# Side-chain substitutions in a minibinder against an ImmA/IrrE metallo-endopeptidase

The target was an ImmA/IrrE family metallo-endopeptidase from Clostridium paraputrificum, or possibly one domain of it: MKRIYELVQQLVKDYNTNDPFILCEELNITYIICNLHPDIHGIYQRASRYSLIFINRELSTEDKYKVCSHELGHALLHADINNYFLMKSNSSHNTSYENDAEEFSKILLQYNHSQS

The starting design was a 76-residue minibinder: SKIKAPPPEFLEEVKKISPEAFELLEEAAEEVEENAKDPKKARAIIGDFFNRTSGLLSLETIIRLIKGIVKQFLGN

The two are predicted to dock like this:
Amino acid sequence: MKRIYELVQQLVKDYNTNDPFILCEELNITYIICNLHPDIHGIYQRASRYSLIFINRELSTEDKYKVCSHELGHALLHADINNYFLMKSNSSHNTSYENDAEEFSKILLQYNHSQS
Amino acid sequence: SKIKAPPPEFLEEVKKISPEAFELLEEAAEEVEENAKDPKKARAIIGDFFNRTSGLLSLETIIRLIKGIVKQFLGN
């Protein structure tokens, strides 16, 4: 909670934005908007020293932002995780990792960069 | 330039499965290399490659090919 907020605060300070797509660019994280199965909103893949984020093209702009920030959360918080599939359904499994990524996403997207 | 990061036997299998997808891979790799210093263009090229091959190759195969492109031309 406080740890994730401090991470977001530092990111916005360092890069002067809360836009998850711009942050991916600054952090050398590759995102791809593409055609995915309707039940898959996003896919996170870590490969060695880089990360890939795949985002379902059919999502609304708002949901694309949510997926991008969620997967960015995994990239920044969970170096030991190689892949996640973000599904449409409110899936049966809410791990500590998924809770962290969701919290990261909520804090990042709601961050008021005109503050302080 | 020629894509090399995926193993040669894997690239041969992709060519056997879909000569069209292999041609698209070669085009995407060349375009990504030409635009490696423009990340927005490079990502758009990769996204187009994904979309154009989604009916020709399995998701796993496409992701593996994209990992190769990124490793060879964009990552390290």

The site centred on the target's strands, where Ile32, Cys34, Ile43, Leu52 and Phe54 offered a hydrophobic surface, accompanied by the polar residues Glu25, Asn28, Asn35 and Arg57. The binder lay against it with helices 3 and 4. All structures and rankings described here came from computed predictions of the interface, and no affinity was measured.

Each mutant was made from, and compared with, the best design up to that point, called the baseline. Substitutions always refer to the binder, and their contact partners to the target.

## Helix 3 and its partners

Mutant 1 changed Lys40 to Glu, Phe50 to Tyr and Asn51 to Phe. Lys40 had grazed target Glu25, Phe50 had rested against target Cys34, Leu36 and Phe54, and Asn51 had lain against target Cys34 and Asn35, hydrogen bonding to the latter's backbone. The mutant ranked lower and could not be placed reliably on the target. A lost hydrogen bond or a hydroxyl in a hydrophobic patch may have contributed.

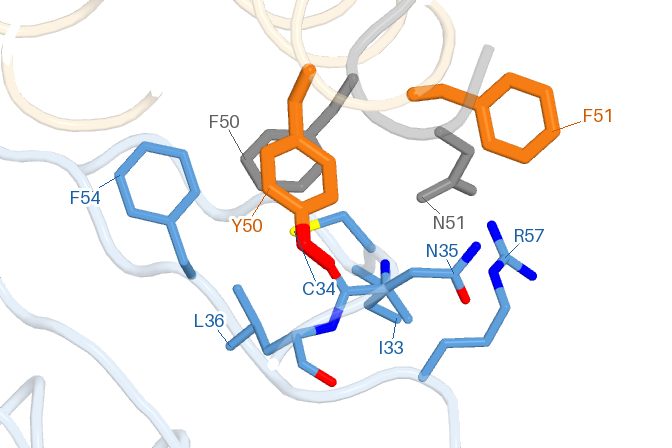
Phe50 to Tyr and Asn51 to Phe near target Cys34, Asn35 and Phe54, with old side chains gray, new ones orange and target residues blue. The close-ups each come from a single predicted structure, whose polar contacts are dashed; the text follows the consensus of the predictions, so the two can differ.

Mutant 2 paired Arg43 to Glu with Phe50 to Tyr. Arg43 had formed a salt bridge with target Glu25, hydrogen bonded to Tyr31 and stretched along Thr30, Tyr31 and Ile32. Binding was predicted to weaken, and no dependable complex emerged. Glu43 would probably repel target Glu25.

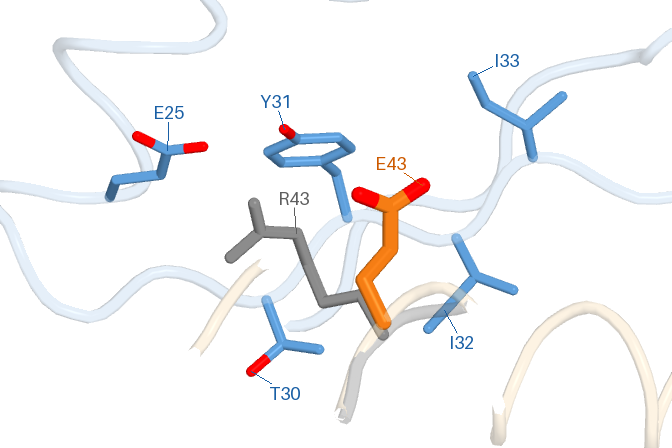
Arg43 to Glu, overlaid on the baseline pose, near target Glu25 and Tyr31.

Mutant 3 altered the same contacts through Arg43 to Lys and Phe50 to Tyr. It ranked lower, with its position uncertain. Lysine kept the charge, so either arginine's reach and hydrogen bonding mattered or Tyr50 was itself unfavorable.

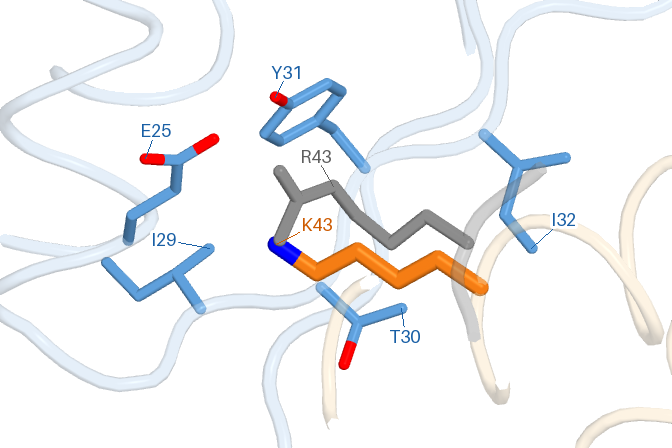
Arg43 to Lys near target Glu25, Thr30 and Tyr31.

## Helices 3 and 4 across the strands

Mutant 4 changed Ile46 to Asp and Val70 to Lys. Ile46 had covered target Ile32, and Val70 had met target Tyr50 and Leu52. The mutant was predicted to bind worse and found no clear placement. Burying charges against nonpolar side chains was the likely cost.

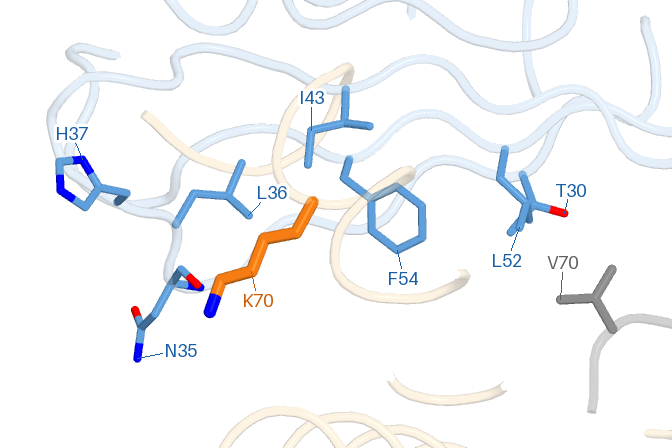
Val70 to Lys, overlaid on the baseline pose, with target Leu52 and Phe54.

Mutant 5 combined Arg43 to Glu, at the salt bridge, with Ile63 to Met and Lys67 to Met. Ile63 had sat against target Ile43, Gln45 and Phe54. Lys67 had touched target Ala47 and hydrogen bonded to Gln45, with a backbone hydrogen bond to Tyr50. This combination ranked lower. Without a trustworthy model, charge repulsion could not be separated from disturbed helix 4 packing.

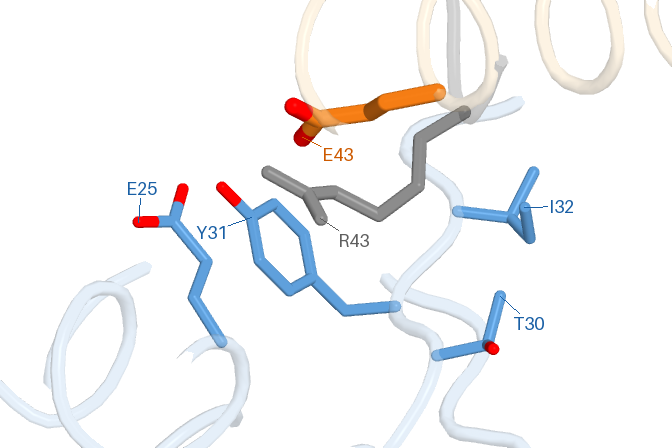
Arg43 to Glu, superimposed on the baseline, beside target Glu25 and Ile32.

In mutant 6, Arg43 to Asn and Ile63 to Thr replaced the residues facing target Glu25 and Phe54, respectively. Predicted binding was weaker and the arrangement unresolved. Asparagine was probably too short to reach the glutamate, while threonine offered less hydrophobic surface.

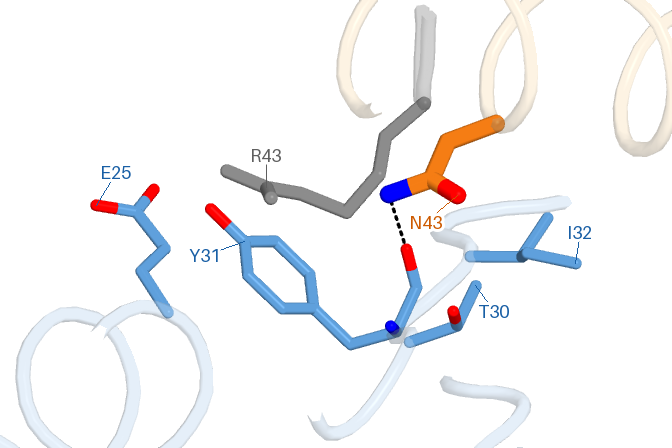
Arg43 to Asn near target Glu25 and Tyr31.

Mutant 7 carried Lys40 to Ala, Gly47 to Leu and Val70 to Lys. Gly47 had brushed target Ile32 and Ile33, while the other two had faced target Glu25 and Leu52. It ranked lower and gave no reliable contacts. Leucine may have crowded the strand, and lysine again put charge at a hydrophobic position.

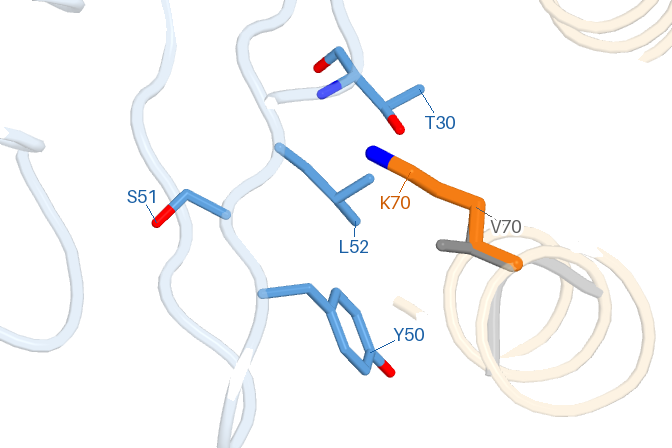
Val70 to Lys, overlaid on the baseline pose, near target Tyr50 and Leu52.

Mutant 8 changed Pro7 to Ser, Phe22 to Arg and Arg43 to Glu. Of these, only Arg43 had held a steady contact, around target Glu25. The substitutions were predicted to weaken binding, and the complex was poorly defined. Charge reversal was again a plausible cause, although losing Phe22 might also have disturbed the binder's fold.

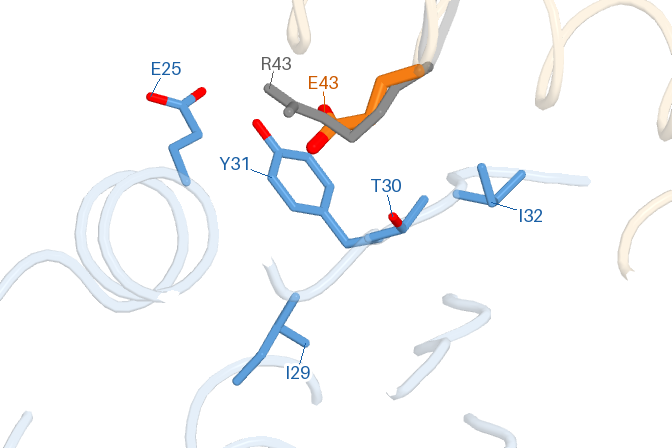
Arg43 to Glu, laid over the baseline, with target Glu25, Ile29 and Tyr31.

Mutant 9 changed Asn51 to His, beside target Asn35, and Leu59 to Phe, where leucine had touched target Ile43. It ranked lower, with no settled orientation. Either ring may have fitted its position poorly.

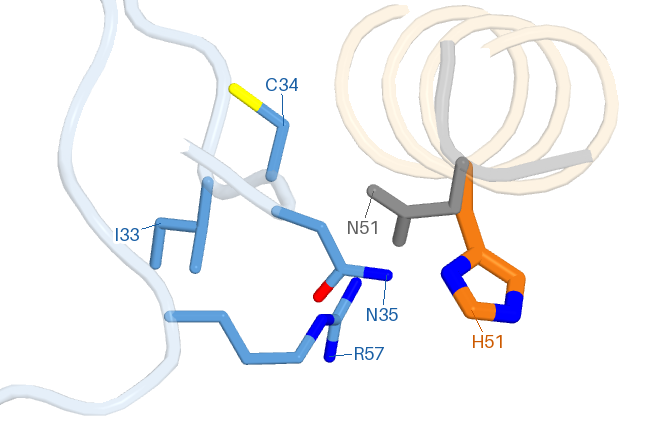
Asn51 to His, overlaid on the baseline pose, near target Asn35 and Arg57.

Mutant 10 joined Arg43 to Glu, opposite target Glu25, with Ile66 to Leu, where isoleucine had met target Phe54. It was predicted to bind worse and could not be positioned with confidence. The leucine substitution was conservative, which made charge reversal the likelier cause, though Glu43 was never tested alone.

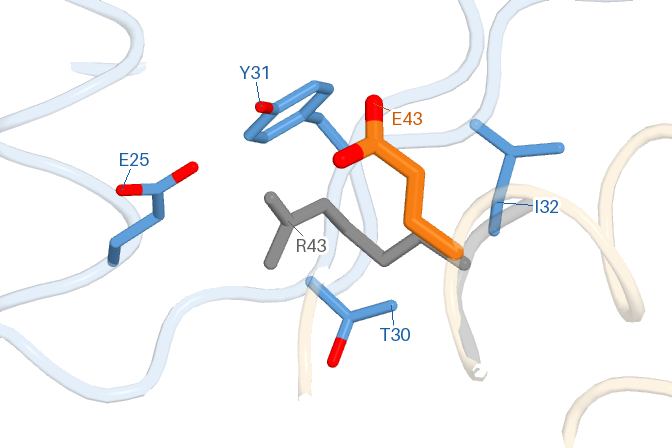
Arg43 to Glu, superimposed on the baseline, near target Glu25 and Thr30.

Mutant 11 changed Pro39 to Lys, Ile46 to Leu and Asn51 to Asp. Pro39 had made no consistent contact, Ile46 had covered target Ile32, and Asn51 had bonded to the backbone of target Asn35. The mutant ranked far higher and replaced the starting design as the baseline, with all three substitutions carried forward.

Asp51 kept the old contacts, added a hydrogen bond to target Asn35 and formed a salt bridge with target Arg57. Leu46 still covered target Ile32, Lys39 grazed target Asn28, and Arg43 gained a hydrogen bond to the backbone of target Tyr31. Aspartate has nearly the shape of asparagine, so it plausibly added a complementary charge without upsetting the fit. This mutant alone could not apportion the credit.

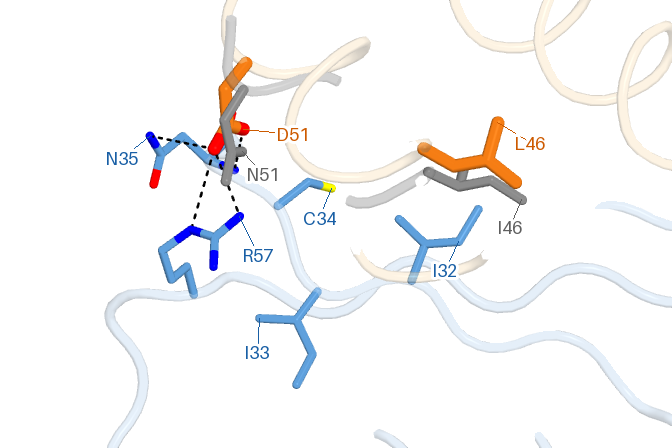
Asn51 to Asp and Ile46 to Leu with target Ile32, Asn35 and Arg57.

## The polar contacts and neighboring packing

Mutant 12 changed Asp51 to Thr, Leu59 to Lys and Ile63 to Val. Asp51 had paired with target Arg57, and the other two had shared target Ile43. Binding was predicted to be far weaker, and no credible placement remained. Both the salt bridge and the hydrophobic packing probably suffered.

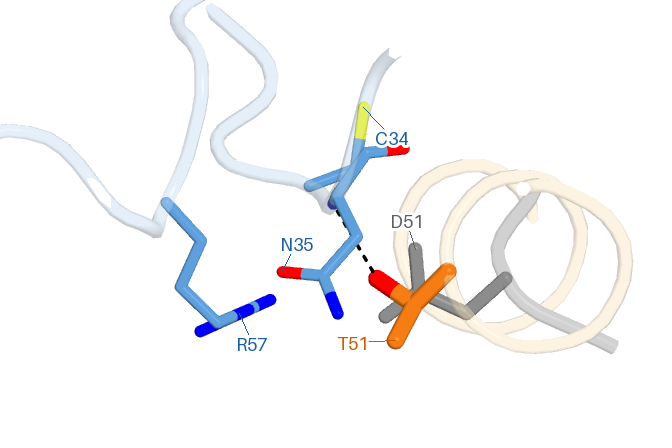
Asp51 to Thr near target Cys34, Asn35 and Arg57.

Mutant 13 combined Pro8 to Glu and Lys15 to Ala, both away from the interface, with Asp51 to Asn, facing target Asn35 and Arg57. It ranked far lower. Asn51 kept the backbone hydrogen bond to target Asn35 but lost the additional bond to that residue, the Cys34 contact and the salt bridge. The helix 1 positions stayed clear of the target, so the charge at position 51 was the most likely explanation.

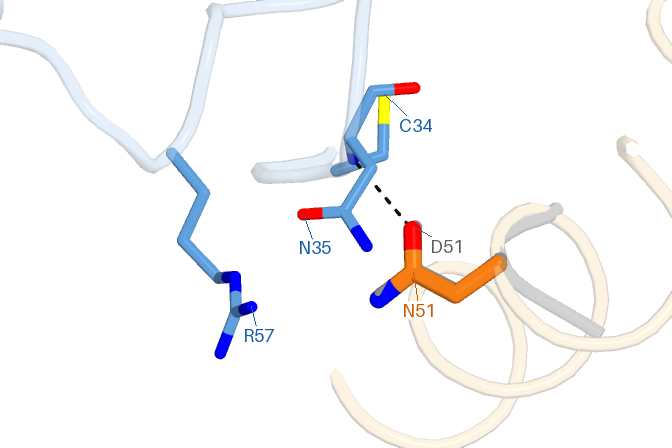
Asp51 to Asn beside target Asn35 and Arg57.

Mutant 14 paired Asp51 to Asn, at the same salt bridge, with Ile63 to His, over target Ile43, Gln45 and Phe54. It was predicted to bind far worse, and its contacts could not be assigned. A polar ring on the hydrophobic surface may have compounded the lost charge.

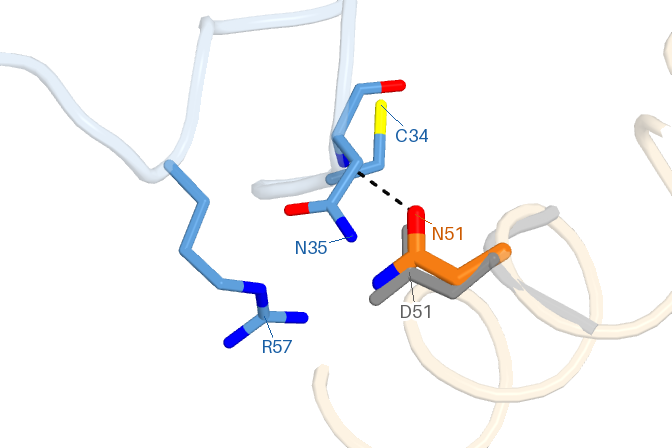
Asp51 to Asn with target Cys34, Asn35 and Arg57.

Mutant 15 changed Arg43 to Leu, Ile66 to Arg and Lys67 to Val. In the baseline, Arg43 had engaged target Glu25, Thr30 and Tyr31, Ile66 had met target Phe54, and Lys67 had lain along target Gln45, Ala47 and Leu52. The mutant ranked far lower, with no well-defined complex. A double mismatch seemed likely, with leucine facing an acid and arginine a hydrophobic patch.

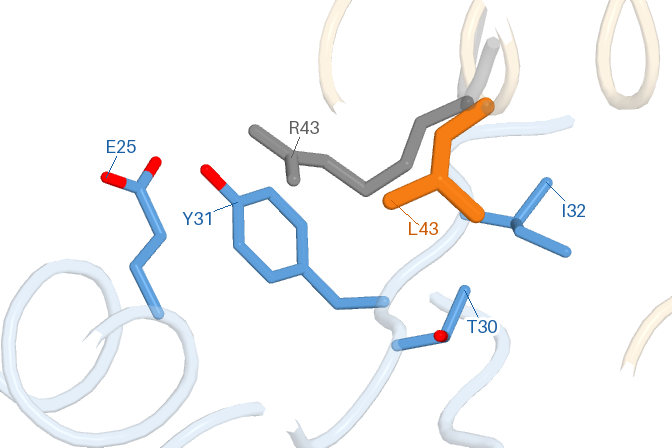
Arg43 to Leu, overlaid on the baseline pose, near target Glu25 and Tyr31.

Mutant 16 carried Arg43 to Met, Asp51 to Thr and Gly75 to Ile. The first two positions had paired with target Glu25 and Arg57, and Gly75 had skimmed target Tyr50. Predicted binding weakened greatly. Met43 still lay against target Thr30 and Tyr31, and Thr51 against target Asn35, but their salt bridges and hydrogen bonds were gone. Ile75 and Lys71 settled on target Tyr50, and Ile66 reached target Ile32. The added packing apparently could not replace the polar interactions.

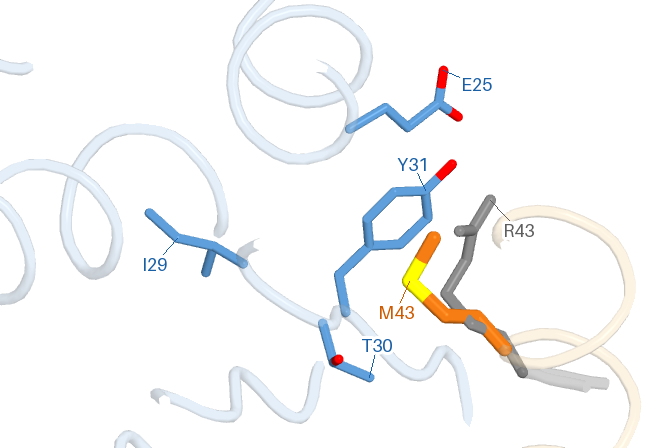
Arg43 to Met near target Glu25, Thr30 and Tyr31.

Mutant 17 changed Arg43 to Val, Asp51 to Leu and Leu59 to Glu, replacing partners of target Glu25, Arg57 and Ile43, respectively. It ranked far lower and could not be oriented reliably. The probable reason was inverted chemistry, with nonpolar groups facing charges and a charge facing a nonpolar group.

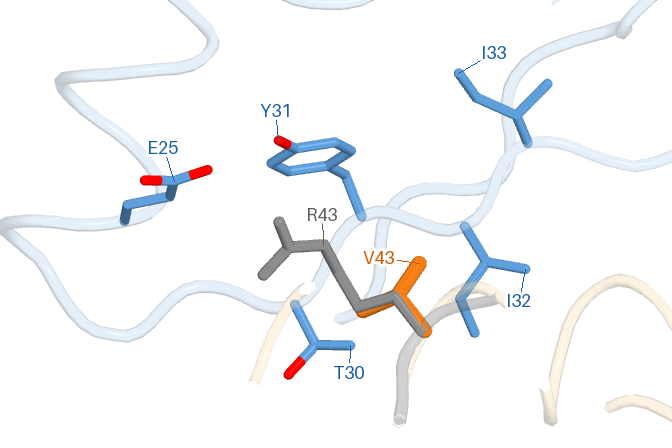
Arg43 to Val, laid over the baseline, beside target Glu25 and Tyr31.

## The interface edges and the C-terminal loop

Mutant 18 changed Lys67 to Ala and Gly75 to Asn. Lys67 had run along target Gln45, Ala47 and Leu52, while Gly75 had only just reached target Tyr50. The mutant was predicted to bind better and became the baseline, keeping both substitutions. Ala67 made only light contact with target Ala47 and Leu52. Asn75 hydrogen bonded to target Asn28 and, together with Lys71, rested on target Tyr50. The loop contacts may have secured the end of helix 4, although neither substitution was tested separately.

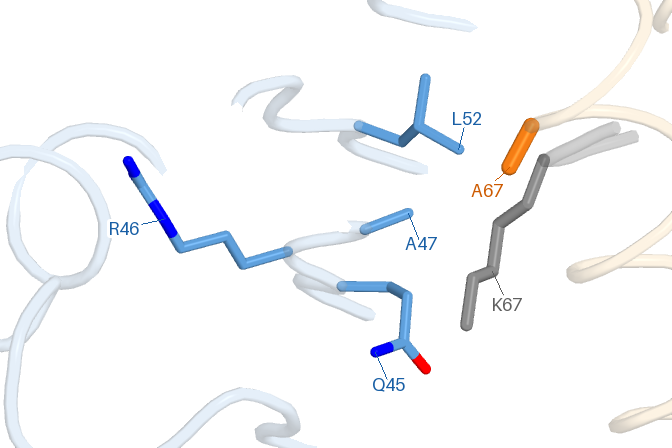
Lys67 to Ala near target Gln45, Ala47 and Leu52.

Mutant 19 changed Gly47 to Tyr, Ala67 to Ser and Asn76 to Gln. Gly47 had lightly touched target Ile32, Ile33, Cys34 and Arg57, Ala67 had grazed target Ala47 and Leu52, and Asn76 had lacked a steady partner. It ranked far lower. Tyr47 pressed against target Ile33, Cys34 and Arg57 and hydrogen bonded to the arginine, but Asp51 lost its packing and backbone hydrogen bond with target Asn35. Contacts at positions 67 and 76 were unchanged, suggesting that the bulky ring had displaced a more valuable neighbor.

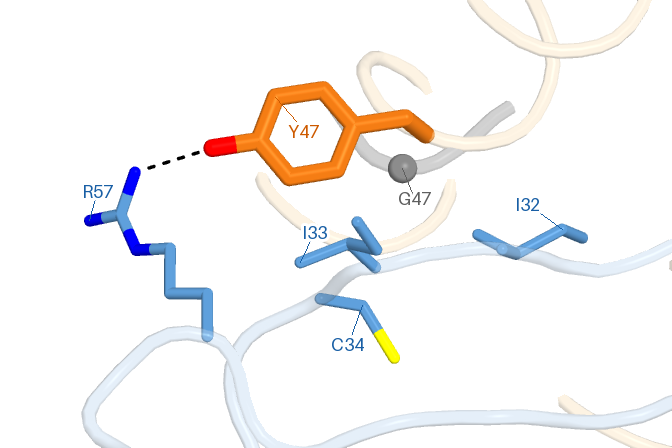
Gly47 to Tyr near target Ile33, Cys34 and Arg57.

## The interface as a whole

The best design was mutant 18, which ranked far higher than the start and had a confidently predicted interface. It carried Pro39 to Lys, Ile46 to Leu, Asn51 to Asp, Lys67 to Ala and Gly75 to Asn.

Its sequence was: SKIKAPPPEFLEEVKKISPEAFELLEEAAEEVEENAKDKKKARAILGDFFDRTSGLLSLETIIRLIAGIVKQFLNN

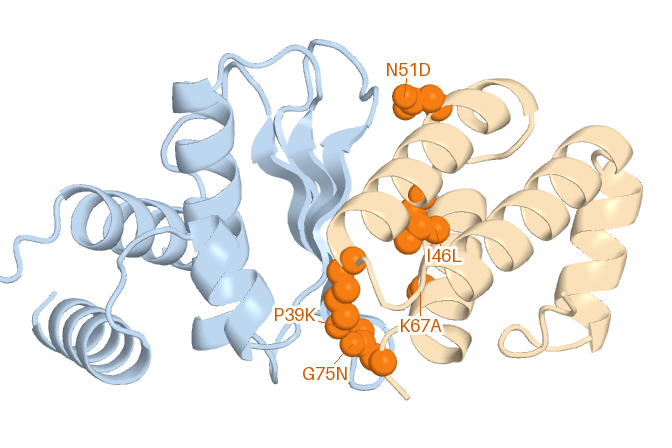
The final complex, with the target pale blue, the binder pale orange and side chains that differ from the start as orange spheres.

The predictions favored a hydrophobic centre flanked by complementary charges. On helix 3, they favored arginine at position 43 for target Glu25 and Tyr31, and aspartate at position 51 for target Asn35 and Arg57. The evidence was most direct for Asp51, although every mutant carried several substitutions.

The binder's Leu46, Phe50, Leu59, Ile63, Ile66 and Val70 supplied nonpolar cover for target Ile32, Cys34, Leu36, Ile43, Leu52 and Phe54. At the rim of the final model, Lys39 and Asn75 hydrogen bonded to target Asn28, Lys71 and Asn75 rested on target Tyr50, and alanine sufficed at position 67.

The predictions disfavored designs that removed or reversed the charges at positions 43 and 51, put polar or charged groups in the hydrophobic centre, or replaced Gly47 with a bulky side chain.